# Substitutions in a nanobody against a family 25 glycoside hydrolase

The site on this target, a family 25 glycoside hydrolase from Prevotellaceae, mixes acidic side chains with tyrosines and histidines. A binder that covers it has to replace the water around charged and polar groups while also fitting against aromatic rings. All structures and outcomes here are computed, so even the plausible effects are predictions and not measurements.

Target sequence: MYGDPKYPDGFEIHGIDISHYQGDIEWDKLQHAMIEGCPLRFIIIKSTEGASRIDENFYDNFENARNYGYIRGAYHFWSIHSSARDQAYFFLKKVHLKEGDLPPVLDIEHKPADVSVEDFQTDVLTWLHIVEDRYHVKPIIYTYYKFKQQYLSKPVFDDYPYWIAHYYVDKVEYKGPWKFWQHTDAGQLPGIKGYIDFNIYNGSFYDLKKLTIGK

Starting nanobody: QVQLQESGGGLVMTGGSLRLSCAVSGRSNHVEVVAWFRQAPGKEREFVSGMNWRDGSTYSADSVKDRFTISRDKTKNTVYLQMNSLKPEDTAVYYCAATLEDGSLPELSPDYNLYWGQGTQVTVSS

Folding the sequences together gives this model.
Amino acid sequence: MYGDPKYPDGFEIHGIDISHYQGDIEWDKLQHAMIEGCPLRFIIIKSTEGASRIDENFYDNFENARNYGYIRGAYHFWSIHSSARDQAYFFLKKVHLKEGDLPPVLDIEHKPADVSVEDFQTDVLTWLHIVEDRYHVKPIIYTYYKFKQQYLSKPVFDDYPYWIAHYYVDKVEYKGPWKFWQHTDAGQLPGIKGYIDFNIYNGSFYDLKKLTIGK
Amino acid sequence: QVQLQESGGGLVMTGGSLRLSCAVSGRSNHVEVVAWFRQAPGKEREFVSGMNWRDGSTYSADSVKDRFTISRDKTKNTVYLQMNSLKPEDTAVYYCAATLEDGSLPELSPDYNLYWGQGTQVTVSS
Repeated sequence: MYGDPKYPDGFEIHGIDISHYQGDIEWDKLQHAMIEGCPLRFIIIKSTEGASRIDENFYDNFENARNYGYIRGAYHFWSIHSSARDQAYFFLKKVHLKEGDLPPVLDIEHKPADVSVEDFQTDVLTWLHIVEDRYHVKPIIYTYYKFKQQYLSKPVFDDYPYWIAHYYVDKVEYKGPWKFWQHTDAGQLPGIKGYIDFNIYNGSFYDLKKLTIGK
Repeated sequence: QVQLQESGGGLVMTGGSLRLSCAVSGRSNHVEVVAWFRQAPGKEREFVSGMNWRDGSTYSADSVKDRFTISRDKTKNTVYLQMNSLKPEDTAVYYCAATLEDGSLPELSPDYNLYWGQGTQVTVSS
């Protein structure tokens, strides 16, 4: 039933993802939040969408996540309305990741109906390569399980770290190297009104820090 | 993935009423707009009524704005379409749709990144 989150067994590294949807966050209250007895460790924050939109809360959320000691990341929401190249350069213009931040994240959930799968895959790789050239790390791909199966099945896409959305299952069915699992959209925490996406990281806190951008 | 499940369709006489429901789940707290579309036999899918998920603002097509009302129950993540004074030309499959695209207005286009439900049949007889 909706609104009754279930937690995957055996994972201790919890985080959330947020956007303007969560409104103004009471960070002083959030800093004490626990998920399944574990502190919140990371926050992945919507930064940009398409070639022209910045999430209205991005800069405030991104700075606060750092100031309160979270490992932070930024995700770009893919738009079918602009070119992959324009979107990649827009992300790079507006988002400045530093040592200790997660690699750039591409949120990709739709393929344009009038574009072939092969052309779509070329477009996705264009974004990924442009951003990788800037940061010298492979971006994280966020998507849901069925989208990965249908549209990102070409072997080159298995070279990227994944953040997989797959709800109400005991384990992620994707067999490749996944790093994050978005397992519910019905989370609730002090300091945030409404529902929140909850995530787990597949590894230790030490492994999570190794994933972050280094020198 | 956003998932949408419509219900409430059926057969109704001219002048009658129906209430359609659309349950929204899967990343529902990033949804910007939820809207109803309809498709009559041999016609293109057309916008009926939509709602901005955050502020509750709505927009309805001129052909239905005096008769149809969109509403929601945030505690159930459910959107409703109250259809009154139904006419034979309202006969169609009604689809719930949603977008996560920031800045979307309640009046959606099929060209948007839309998640779709399976549809529910509404038949209005004389």

Numbering is sequential along each chain and follows no antibody scheme. Residues belong to the nanobody unless marked as the target's. Each trial is made on, and compared with, the baseline, meaning the best design so far.

## Trial 1: R54F

Flag on R54F: a large predicted loss of affinity. In CDR2, R54 rests against target H20 and Y21 and forms a salt bridge with target E56. The variant cannot be placed reliably on the target. Phenylalanine could in principle pack against the rings, but it offers the carboxylate no partner, which may explain the loss.

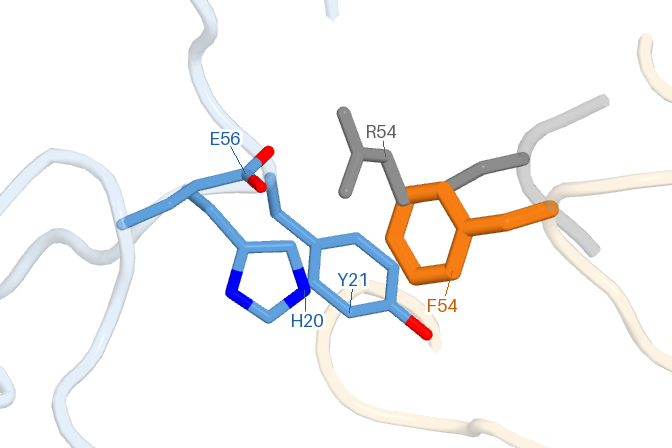
R54F beside target H20, Y21 and E56, with the old side chain in gray, the new one in orange and target residues in blue. Each close-up shows one of several predicted models, with close polar atoms joined by dashes; the text counts only contacts that most of the models share.

## Trial 2: L114P+Y115H

L114P+Y115H is worth a look, because it sharply impairs predicted binding. In CDR3, L114 only grazes target H110, whereas Y115 packs against it and hydrogen-bonds to target E109. No dependable complex emerges for the variant. Histidine may be too short to stand in for the tyrosine hydroxyl, or proline may distort the backbone; the trial cannot separate these effects.

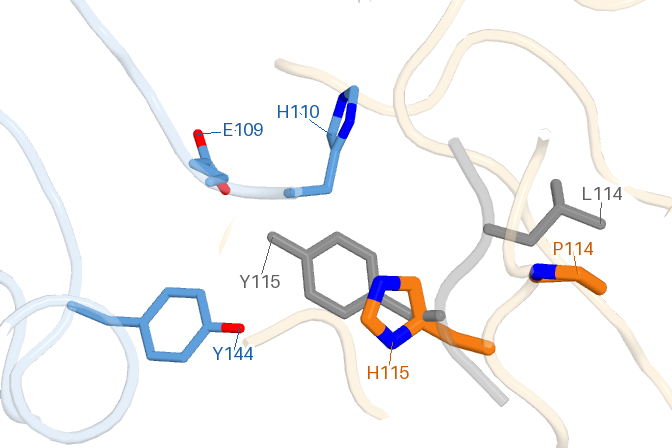
L114P+Y115H with target E109, H110 and Y144.

## Trial 3: E32L+G103E

Summary for E32L+G103E: a major predicted setback. E32 in CDR1 hydrogen-bonds to target H20, and G103 in CDR3 brushes target R53. The variant's placement is uncertain. Leucine's side chain cannot keep the hydrogen bond, while glutamate adds bulk and charge beside the already acidic E101 and D102. Either could be responsible.

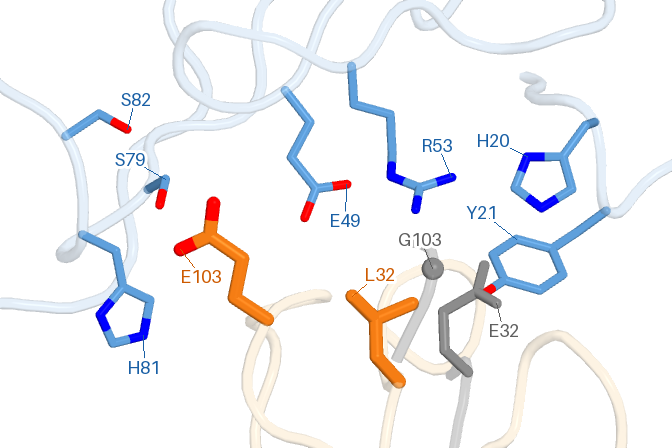
E32L+G103E with target residues including H20, E49, R53 and H81.

## Trial 4: S28Y

Predicted binding by the S28Y variant trails far behind that of the baseline. S28 in CDR1 hydrogen-bonds to target Y2 and engages target D185 through both side chain and backbone. With tyrosine, no trustworthy binding mode is found. Both residues carry a hydroxyl, but the ring probably holds it too far out to take over from serine.

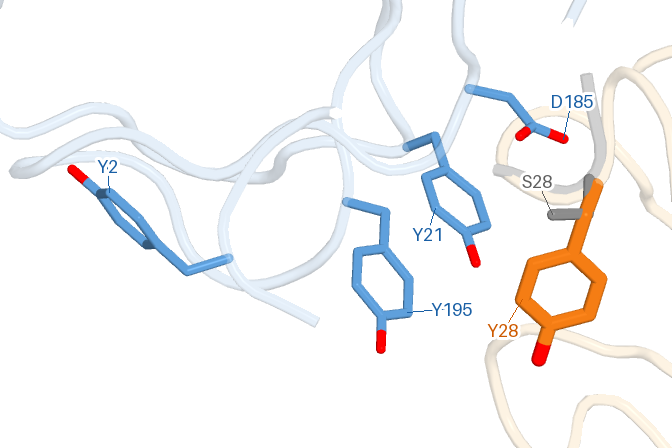
S28Y among target Y2, Y21, D185 and Y195.

## Trial 5: L100F+D111G

The expected effect of L100F+D111G is that binding gets much weaker. In CDR3, L100 lies against target F77, and D111 makes only glancing contact with target I80. The variant's contacts are too uncertain to read. Phenylalanine may fit poorly in leucine's space, or glycine may loosen the loop, so neither takes the blame alone.

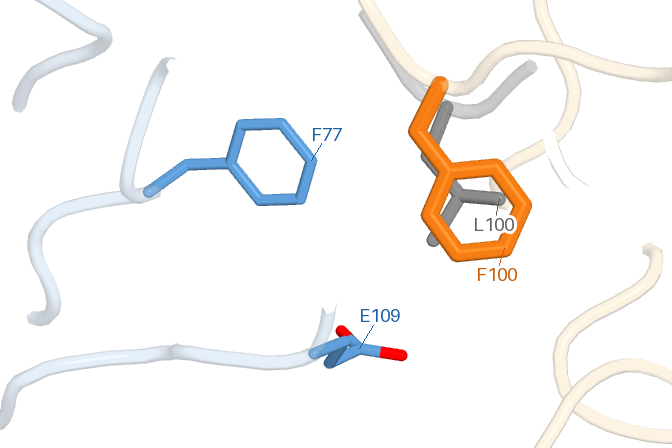
L100F beside target F77 and E109.

## Trial 6: H30S+Y112L

Flag on H30S+Y112L: a predicted gain in affinity. H30 in CDR1 hydrogen-bonds to target D17, S19 and D197, whereas S30 merely skims target Y21 and Y75. In CDR3, Y112 lightly touches target I80 and H81, and L112 keeps only the latter contact. Elsewhere, N113 gains a hydrogen bond to the backbone of target K111, and R27 loses its salt bridge with target D17.

With polar bonds lost on balance, the contacts do not readily explain the gain. Burying histidine may cost more than its bonds repay, but neither substitution is tested alone. Both carry forward into the new baseline.

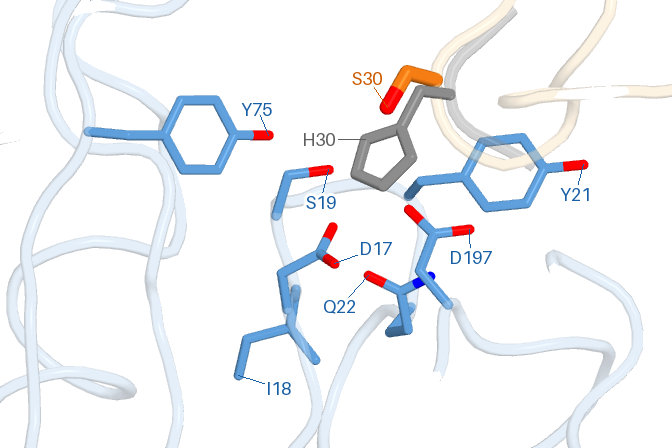
H30S with target residues including D17, S19, Y21, Y75 and D197.

## Trial 7: N29R

N29R deserves a look, because it severely impairs modelled binding. N29 in CDR1 nestles against target Y21, Y195 and I196, hydrogen-bonding to target D197 and to the backbone of target D185 and Y195. The arginine variant has no well-defined position on the target. Positive charge might seem suited to these acidic neighbours, but the long side chain probably cannot reproduce the compact amide's geometry.

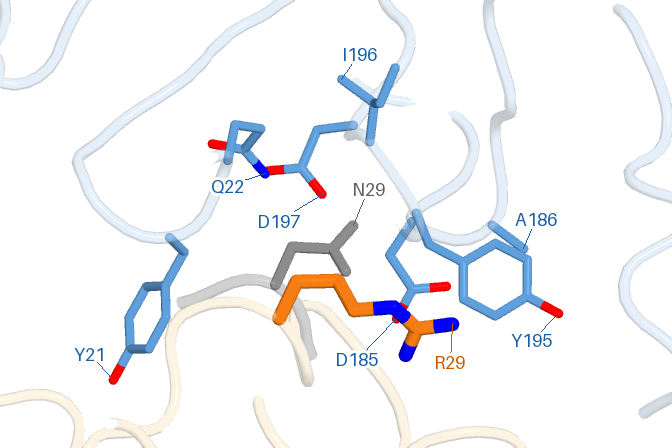
N29R with target residues including Y21, D185, Y195, I196 and D197.

## Trial 8: R54S+L100I

Summary for R54S+L100I: a large computed setback. In the baseline, R54 contacts target H20 and pairs with target E56, while L100 meets target F77. The variant yields no reliable arrangement. Serine, like phenylalanine in trial 1, removes the charge at position 54, and isoleucine reshapes a hydrophobic contact. This trial alone cannot divide the loss between them.

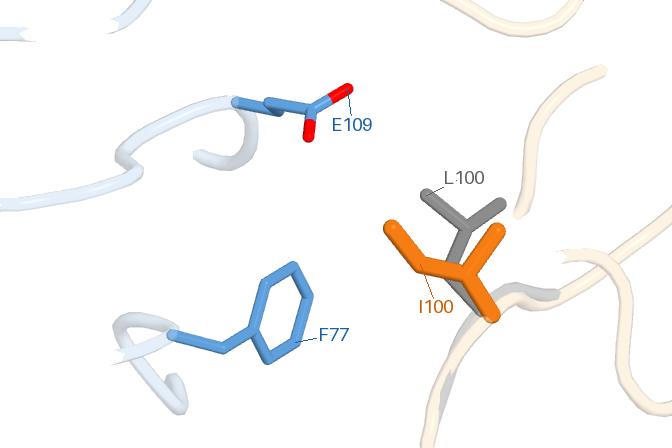
L100I, one of the paired substitutions, beside target F77 and E109.

## Trial 9: G26F

Computed binding by the G26F variant falls far short of the baseline's. G26 in CDR1 hydrogen-bonds through its backbone to target D185. How the variant would sit is unresolved. Glycine needs little room and allows unusual backbone angles, and phenylalanine may take away either advantage.

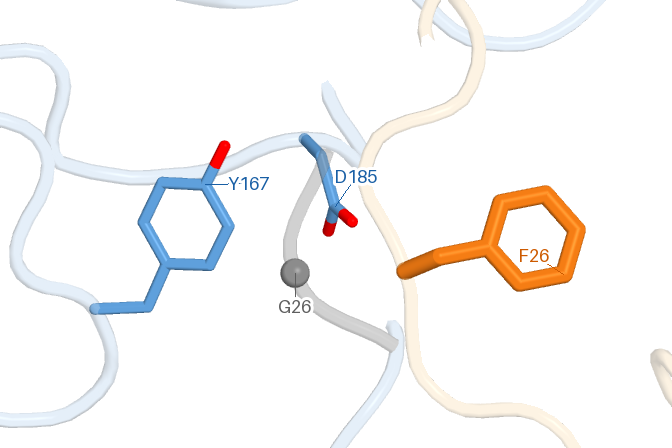
G26F next to target Y167 and D185.

## Trial 10: E101Q

The predicted effect of E101Q is that binding gets weaker. E101 in CDR3 hydrogen-bonds to target H81, whereas Q101 leans against target E49. An unfavorable approach between the like charges of D102 and target E49 disappears, but so does the bond from N113 to the backbone of target K111. A reasonable inference is that the lost hydrogen bonding outweighs the relief of repulsion.

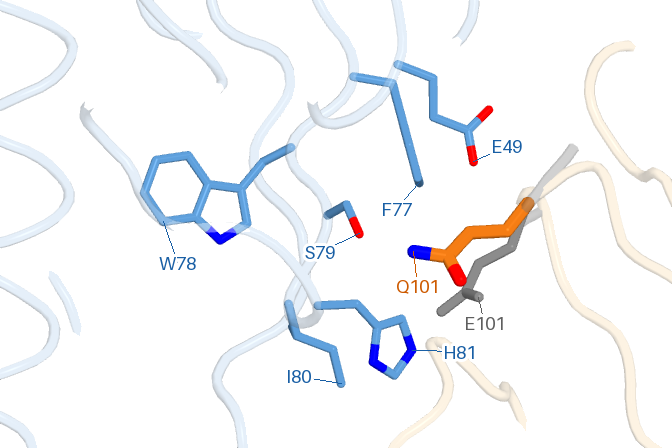
E101Q with target residues including E49, F77, I80 and H81.

## Trial 11: R27M

Flag on R27M: a steep drop in predicted affinity. R27 in CDR1 forms salt bridges with target D107 and E109, hydrogen-bonds to target Y75 and Y142, and lies against the latter ring. Its backbone also bonds to target Y167 and D185. The variant cannot be positioned with confidence. Methionine is long and flexible but lacks arginine's charge and hydrogen-bond donors, which this acidic pocket appears to need.

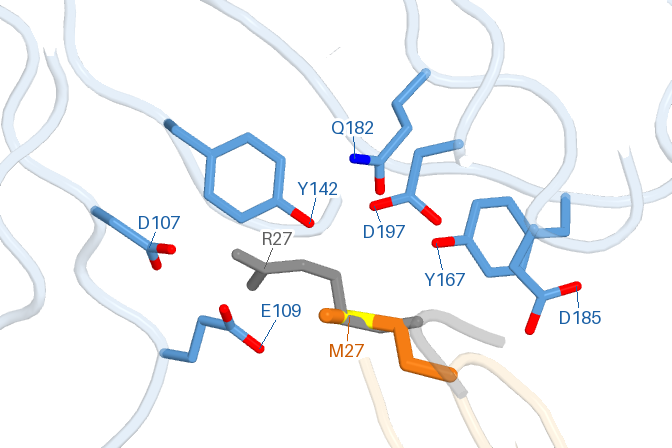
R27M with target residues including D107, E109, Y142, Y167 and D185.

## Trial 12: L100I

L100I on its own is worth a look, because it greatly impairs predicted binding. Both leucine and isoleucine pack against target F77, so the contacts do not explain the loss. Isoleucine branches closer to the backbone, which may disturb the fit or the CDR3 conformation. A preference for leucine's shape would also agree with trial 5, and L100I could be enough to account for trial 8.

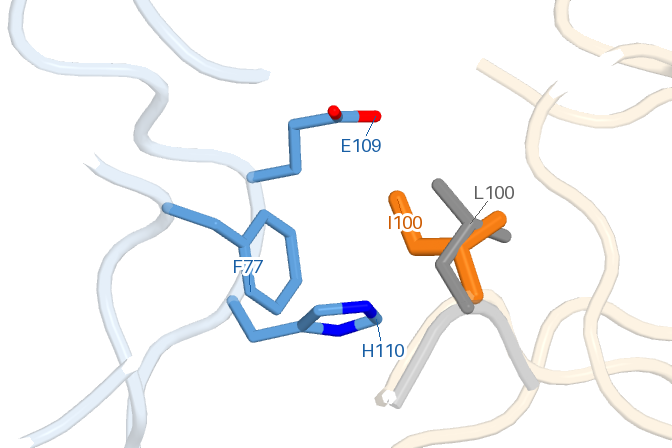
L100I with target F77, E109 and H110.

## Trial 13: N113S

Summary for N113S: a predicted improvement. N113 in CDR3 contacts target I80 and H110 and hydrogen-bonds to the backbone of target K111. S113 keeps only the packing against target H110, and E101 now sits near the like charge of target E49. These changes do not account for the gain, though a smaller side chain may let the loop settle more easily. N113S joins the baseline.

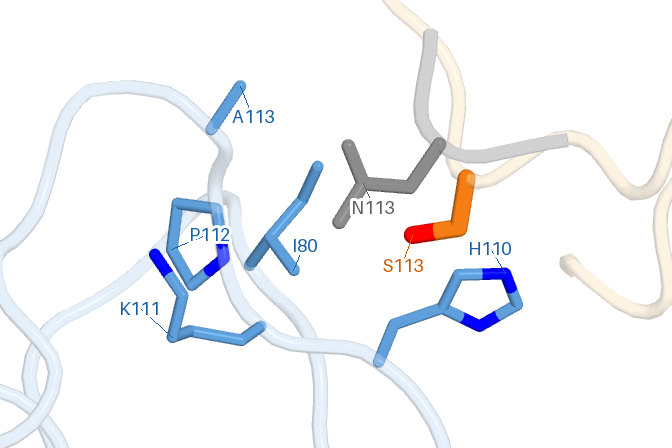
N113S with target residues including I80, H110 and K111.

## Trial 14: G26W

Modelled binding by the G26W variant lags far behind that of the baseline. No credible complex is obtained, so the fate of the backbone hydrogen bond from G26 to target D185 is unknown. As with phenylalanine, crowding or lost backbone freedom is a plausible cause. Small replacements remain untested.

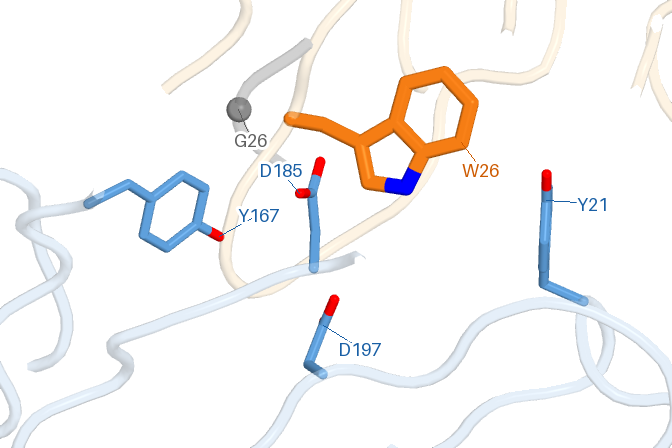
G26W, laid onto the baseline's pose, with target Y21, Y167, D185 and D197.

## The final design and what the target wants

The best design carries H30S+Y112L+N113S. It is predicted to bind far better than the starting nanobody, and its interface is modelled with confidence.

Final sequence: QVQLQESGGGLVMTGGSLRLSCAVSGRSNSVEVVAWFRQAPGKEREFVSGMNWRDGSTYSADSVKDRFTISRDKTKNTVYLQMNSLKPEDTAVYYCAATLEDGSLPELSPDLSLYWGQGTQVTVSS

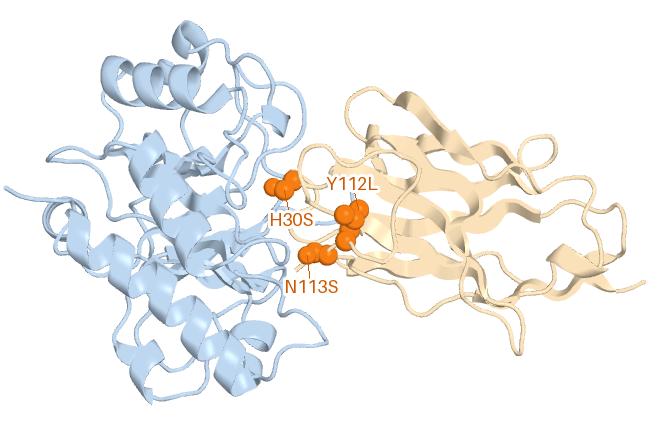
The whole final complex, with the target in pale blue, the nanobody in pale orange and the side chains changed by H30S+Y112L+N113S as orange spheres.

The predictions favor a CDR1 that meets the acidic site with precise polar chemistry: glycine at 26 and serine at 28 against target D185, arginine at 27 among the target's carboxylates, and a compact asparagine at 29. In CDR2 they favor arginine at 54, opposite target E56. In CDR3 they favor leucine at 100 against target F77 and glutamate at 101 beside target H81. E32, W53, D102 and Y115 also hold contacts in the final model, although no trial isolates their contributions.

Smaller side chains are favored at 113 and, as a pair, at 30 and 112, even though contacts are given up. The predictions argue against aromatic bulk at 26 or 28, arginine at 29, removing the charge at 27, 54 or 101, and even the seemingly mild exchange of leucine for isoleucine at 100.